# A nanobody against a DUF4286 domain-containing protein

A proline set within a helix marked the site on this target, a DUF4286 domain-containing protein. Near it lay a methionine, several acidic residues and a strand bearing a tyrosine.

Target sequence: MGVYIVTINIKRQVEEEWLNWMKEEHIPDIMNAGFFNSYEIFKVVIPDTVSDEAVYQFHYRFNSIDDYYQYAEKAAPEFQRKHSEKFLGKFKASRAILKKID

Starting nanobody: EVQLVESGGGLVQTGDSLRLSCAASGSISDAHFVAWFRQAPGKQRELVARVKRSGSTEYADFAKVRFTISRDTAKQTVYLQMSSLRPEDTAVYYCAVLLGGRQYWGQGTQVTVSS

The two are predicted to dock like this:
């Protein structure tokens, strides 16, 4: 009944490596923690990104805001650390939590 | 849409072995992982074992020596071989699959280990 959105600006030089790691390792590990029931990956096509970065959105769906709070407390720091350690200096991230209204 | 059905649970004694099976209603060959979880009364659900699409396996510490996850890709079936069972292994065991961006769960099968 809500969506956790992670927006990532990623340097184009590492985009392919990063996206493969996201799809095959990082996202599966996040899903395995058991707080989200599905995910979707979007690449931003408009507005045009800066020439050396691509922008992606990762949408993780959850049933209850309590699932998000448990994720944020128990799991998120480790996953964010793993991402940062591997791609230090190559990305920027921002986050939003959405409640479904209709 | 994939349905998962677990079987093979039951009441056993300490030291016994059990093999759990999870039959999928469709192809799970492209799943990012196939896994077994368990949930004991009053506890949070926890990973027992997982096989990623790469072929790599992961086991919880309590399972590393005593449990083996495997799959039969021709039968779209996932197995958990459990040996040297202990009372603390008593739980509902769930099969899980991450496929097409969705996590699918079976209904669970009860394993009860008596002392």
């Amino acid at each position: 009944m809500g969506v956790y959105i992670v927006t990532i600006n990623i340097k184009r030089q590492v985009e392919e490596e990063w996206l493969n790691w996201m799809k095959e390792e990082h996202i599966p590990d996040i899903m395995n923690a058991g707080f989200f029931n599905s995910y979707e990956i979007f690449k931003v096509v408009i507005p045009d990104t800066v020439s050396d970065e691509a922008v992606y959105q990762f949408h993780y769906r959850f049933n209850s805001i309590d699932d998000y709070y448990q994720y944020a407390e128990k799991a998120a720091p480790e996953f964010q650390r793993k991402h940062s350690e591997k791609f230090l200096g190559k990305f920027k991230a921002s986050r939003a939590i959405l409640k479904k209204i209709d | 849409e994939v349905q998962l059905v677990e079987s093979g649970g039951g009441l056993v004694q300490t030291g016994d072995s059990l093999r759990l099976s999870c039959a999928a209603s469709g192809s799970i060959s492209d799943a990012h992982f196939v896994a077994w979880f368990r949930q004991a009364p009053g506890k949070q659900r926890e990973l027992v074992a997982r096989v990623k699409r790469s072929g790599s396996t992961e086991y919880a510490d309590f399972a590393k020596v005593r449990f083996t996850i495997s799959r039969d890709t021709a039968k779209q079936t996932v197995y958990l071989q459990m040996s040297s069972l202990r009372p603390e292994d008593t739980a509902v065991y769930y099969c899980a699959v991450l496929l097409g961006g969705r996590q699918y769960w079976g209904q669970g099968t009860q394993v009860t280990v008596s002392s």

Residues are numbered sequentially along each chain, not by an antibody scheme. At the start, the binder's CDR1 residues His32 and Phe33 rested on target Pro28, CDR2 faced the acidic residues, and CDR3 ran alongside the strand. All structures and outcomes here were computed, and none was measured in an assay.

## 1. G101K

G101K, in CDR3, was predicted to be severely damaging. Gly101 had formed a backbone-to-backbone hydrogen bond with target Tyr39, but with lysine the binder could not be placed reliably. Glycine's conformational freedom may have helped that pairing.

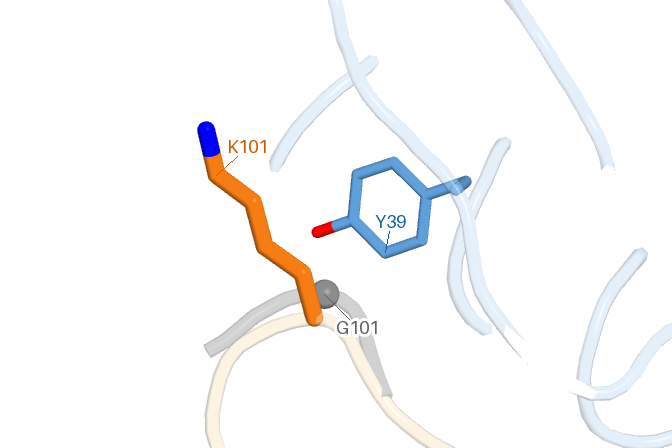
G101K beside target Tyr39, with the old residue in gray, the new one in orange and the target in blue. Only one of the repeated predictions is pictured each time, with dashes for its possible hydrogen bonds; the text counts only contacts that most of the models share.

## 2. L98Y

The L98Y variant was expected to be a much weaker binder. Leu98 in CDR3 had nestled against target Pro28, Met31 and Tyr39. No dependable pose emerged with tyrosine, whose large ring and hydroxyl perhaps fitted this hydrophobic patch poorly.

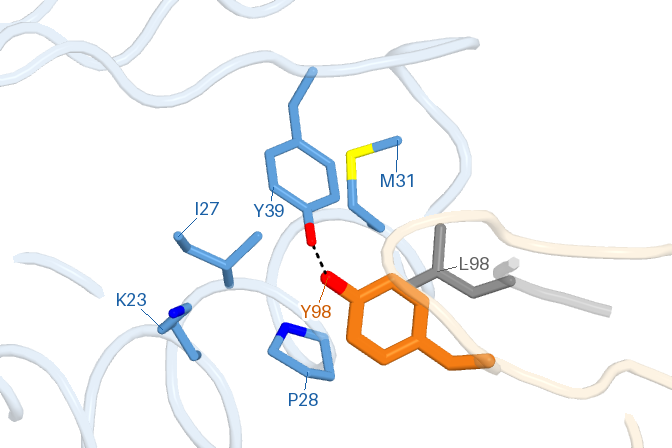
L98Y among target Lys23, Ile27, Pro28, Met31 and Tyr39.

## 3. G101M

The calculation strongly disfavored G101M. Where glycine had paired with the backbone of target Tyr39, methionine left the docking uncertain. Since methionine is neutral, charge alone probably did not explain the lysine result.

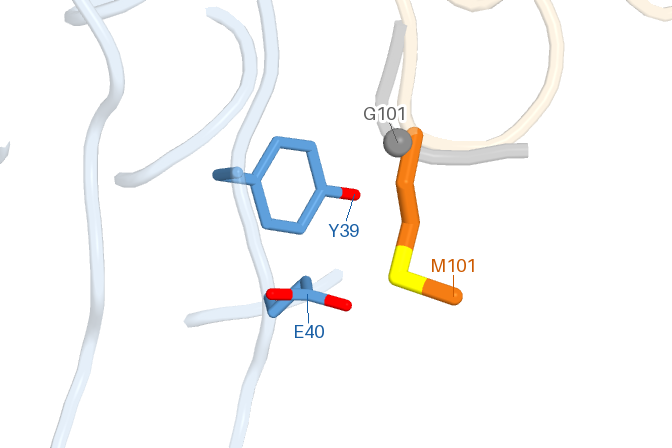
G101M near target Tyr39 and Glu40.

## 4. K52Y

K52Y, in CDR2, was predicted to be highly damaging. Lys52 had made salt bridges with target Glu25 and Asp29. The variant had no trustworthy pose, but losing a positive charge beside these acids was a plausible cause.

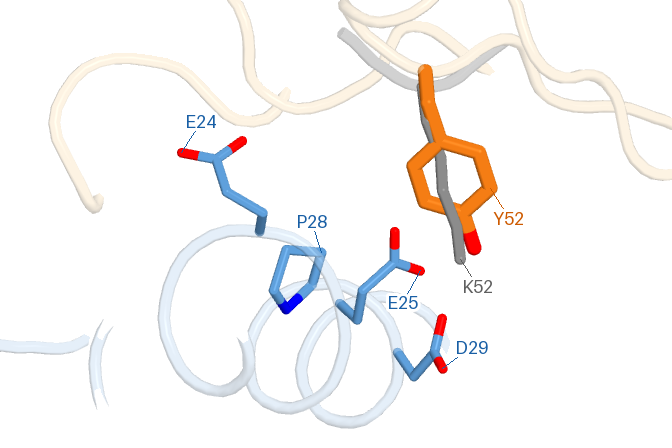
K52Y laid onto the earlier design's pose, with target Glu24, Glu25, Pro28 and Asp29.

## 5. Q103N

Q103N was predicted to be tolerated, with no real gain, so the starting design remained the current lead. Gln103 in CDR3 had touched target Met31 and paired with the backbone of Asn37. The shorter asparagine kept that pairing and traded the packing for hydrogen bonds to the backbones of target Met31 and Phe36, while binder Leu47 lost contact with target Asn32. These changes seemed to cancel.

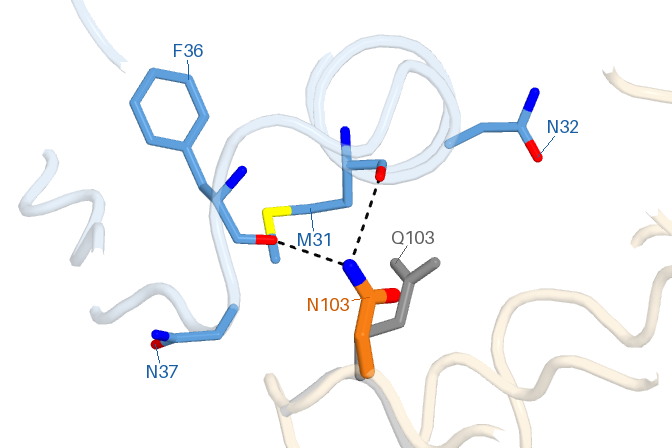
Q103N with target Met31, Asn32, Phe36 and Asn37.

## 6. G101S

A far weaker binder was expected from G101S. Glycine's hydrogen bond to target Tyr39 gave way to an unresolved interface. Serine is small, so bulk alone was unlikely to be the problem here.

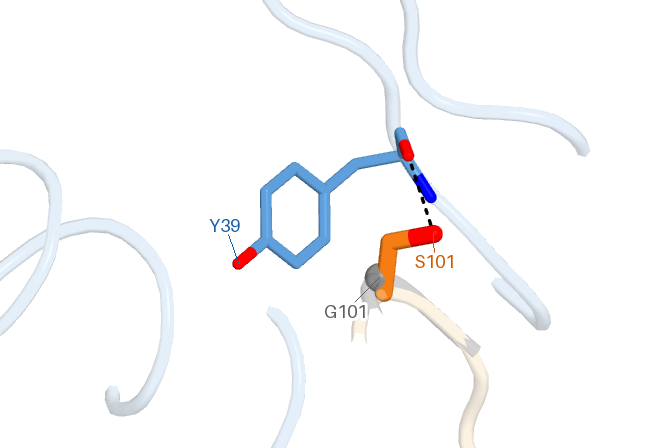
G101S next to target Tyr39.

## 7. R53I

R53I was disfavored by the calculation. Arg53 in CDR2 had formed a salt bridge with target Glu24, which isoleucine cannot do. That loss may have mattered, although the new pose was too uncertain to interpret.

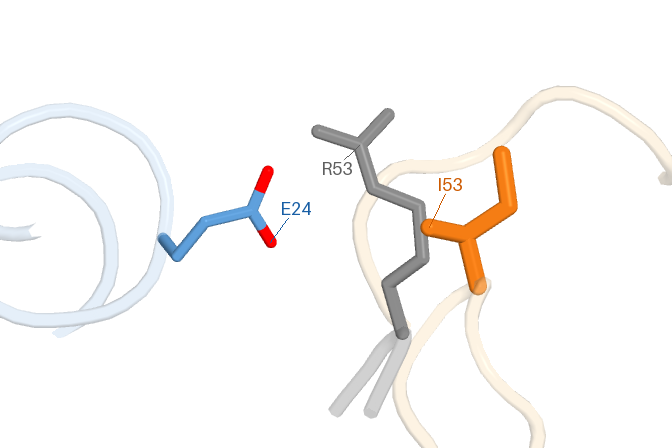
R53I and target Glu24.

## 8. G101P

The mutation G101P was predicted to be damaging, and no convincing complex emerged. Proline restricts the backbone and lacks an amide hydrogen, and either property could have disturbed the pairing glycine made with target Tyr39.

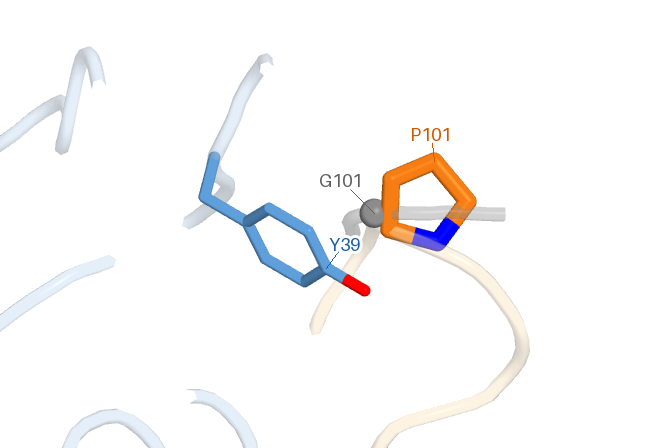
G101P alongside target Tyr39.

## 9. R102L

With R102L, the nanobody was expected to be a weaker binder. Arg102 in CDR3 had lain against target Ser38, whereas leucine's contacts could not be established. A hydrophobic side chain may have suited this polar spot less well.

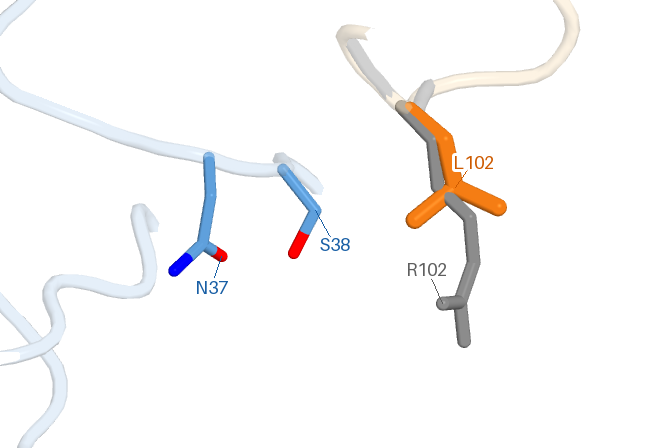
R102L near target Asn37 and Ser38.

## 10. R50T

The calculation favored R50T, and this variant became the current lead. Arg50 in CDR2 had engaged the target through a hydrogen bond to the Pro28 backbone, a salt bridge with Asp29 and packing against Asn32. Threonine touched only Asn32, but also hydrogen-bonded to it. Binder Phe33 gained contact with target Met31 as binder Gln103 lost it. A compact polar residue may have let the surfaces settle together better, outweighing the lost salt bridge.

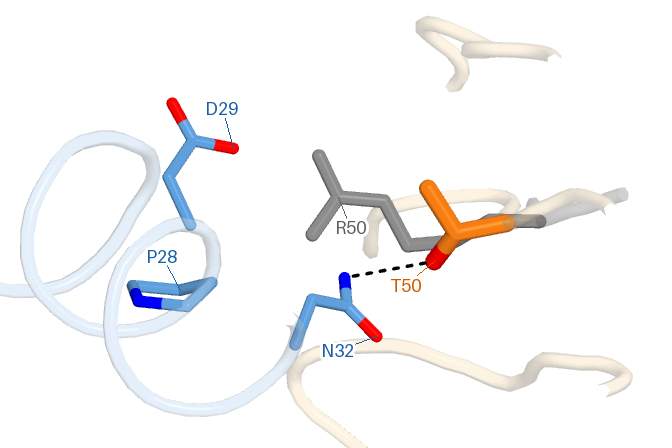
R50T with target Pro28, Asp29 and Asn32.

## 11. Q103M

Added to R50T, Q103M was predicted to be highly advantageous and was carried forward. Gln103 had retained only its backbone hydrogen bond with target Asn37. Methionine preserved that bond and laid its side chain against target Met31 and Asn37, probably extending the hydrophobic center of the interface. Elsewhere, binder His32 gained packing against target Pro28, and the binder's framework residue Phe37 exchanged target Asn32 for Gly34.

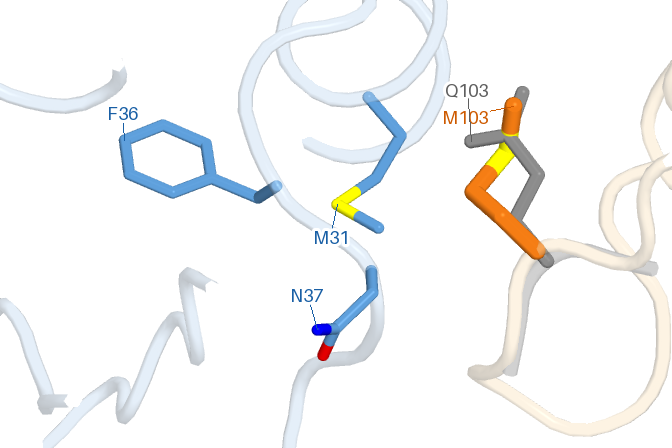
Q103M beside target Met31, Phe36 and Asn37.

## 12. L98M

Against the current lead, R50T/Q103M, the mutation L98M was strongly disfavored by the calculation. Methionine touched target Pro28, Met31 and Tyr39 just as leucine had, so the contacts did not explain the result.

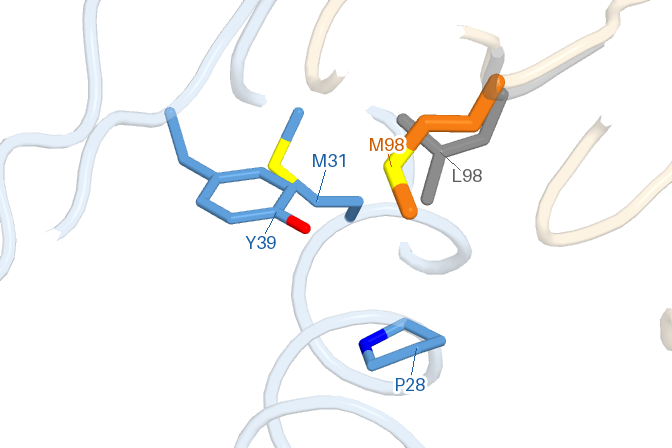
L98M among target Pro28, Met31 and Tyr39.

## 13. R102T

R102T was predicted to be roughly neutral and was not kept. Arginine had rested on target Ser38, while threonine only grazed Asn37 and Ser38. Taken with the leucine variant, this suggested that polarity mattered more here than close packing, though the two were tried in different backgrounds.

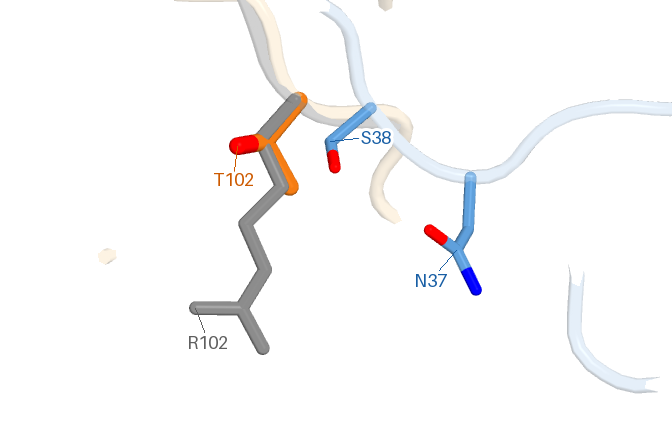
R102T near target Asn37 and Ser38.

## 14. M103L

M103L was expected to give a weaker binder than the current lead. Leucine kept both the backbone bond and the packing with target Asn37 but no longer reached Met31. Methionine's longer, unbranched chain appeared better suited to spanning the two.

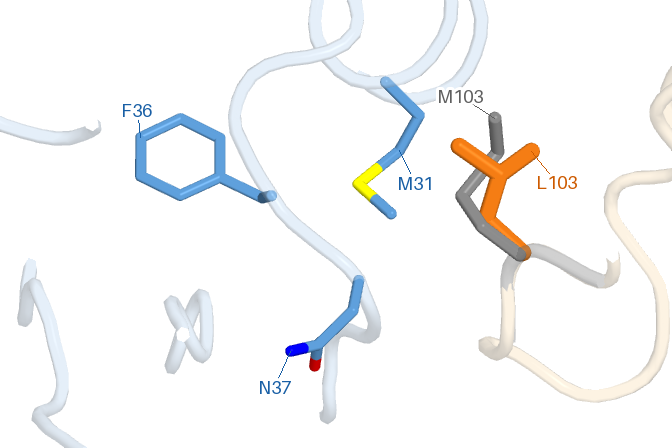
M103L with target Met31, Phe36 and Asn37.

## 15. L98I

The calculation heavily disfavored L98I. Isoleucine held on to target Met31 and Tyr39 but lost Pro28. Among other rearrangements, binder His32 also left target Pro28, touching Lys23 instead. Branching closer to the backbone may have spoiled the fit around the proline.

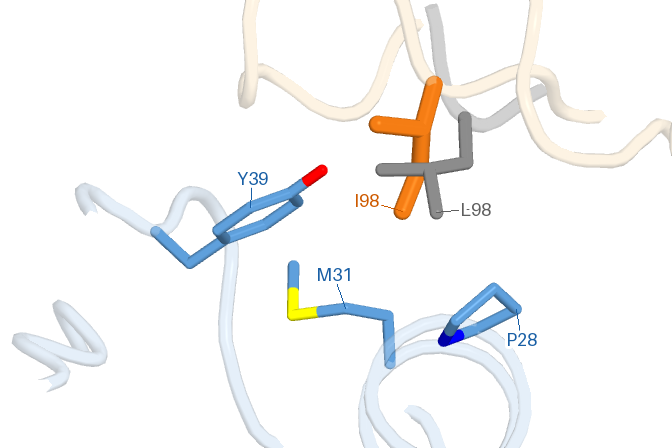
L98I beside target Pro28, Met31 and Tyr39.

## 16. L98A

L98A was predicted to be very damaging. Of leucine's target partners, alanine kept only Tyr39. The pose shifted, binder His32 left target Pro28, and binder Gly101 lost its backbone bond to target Tyr39. New contacts, including a hydrogen bond from binder His32 to target Glu24, apparently could not make up for an underfilled hydrophobic patch.

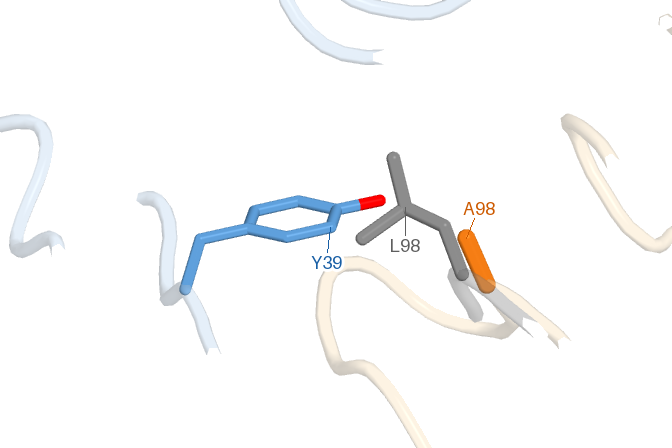
L98A near target Tyr39, with the old binder laid onto the new pose.

## 17. G101N

The G101N variant was expected to be a stronger binder and became the current lead. Asparagine kept glycine's backbone pairing with target Tyr39, added a side-chain hydrogen bond to that residue's backbone and packed against it. Binder Glu58 no longer sat close to the like-charged target Asp29, although binder Leu98 lost contact with Tyr39. Asparagine can adopt backbone shapes otherwise typical of glycine, which, with the added bond, may have set it apart. The other substitutions here preceded R50T/Q103M, however, so the background could also have contributed.

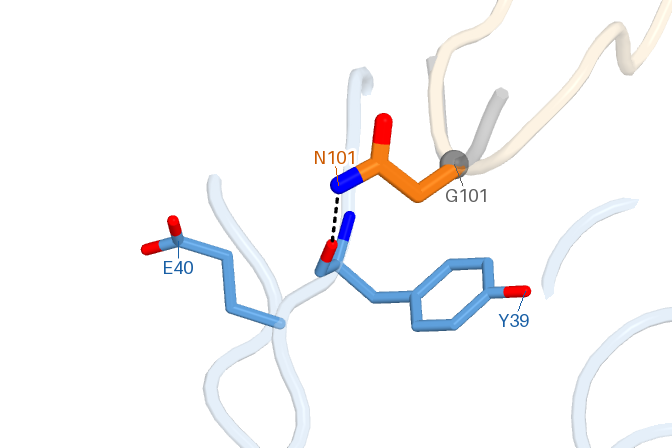
G101N with target Tyr39 and Glu40.

## The final design and what the target wants

The best design was R50T/G101N/Q103M. It had a confidently modelled interface and was expected to be a far stronger binder than the start.

Final sequence: EVQLVESGGGLVQTGDSLRLSCAASGSISDAHFVAWFRQAPGKQRELVATVKRSGSTEYADFAKVRFTISRDTAKQTVYLQMSSLRPEDTAVYYCAVLLGNRMYWGQGTQVTVSS

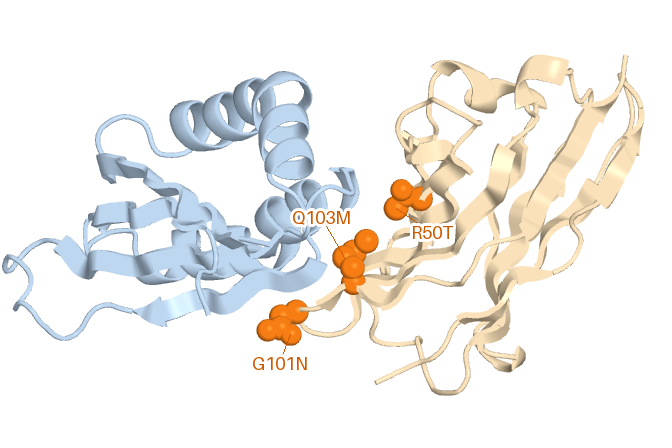
The whole final complex, with the target in pale blue, the binder in pale orange and the side chains changed by R50T/G101N/Q103M as orange spheres.

The predictions favored covering target Pro28 and Met31 with the binder's His32, Phe33, Leu98 and Met103. Position 98 called for leucine over every alternative tried, and position 103 for a long, flexible hydrophobic chain. Along the target strand, they favored backbone pairing with Asn37 and Tyr39, reinforced by asparagine at binder position 101, with a polar residue at 102. In CDR2, they preferred a small hydrogen-bonding residue at 50, facing target Asn32, and a positive charge at 52, facing target Asp29.

The calculations argued against resizing or reshaping binder Leu98, placing lysine, methionine, serine or proline at 101, and using leucine at 102 or 103. They also disfavored trading the basic residues at 52 and 53 for tyrosine and isoleucine respectively, although Arg53's salt bridge was absent from the final interface.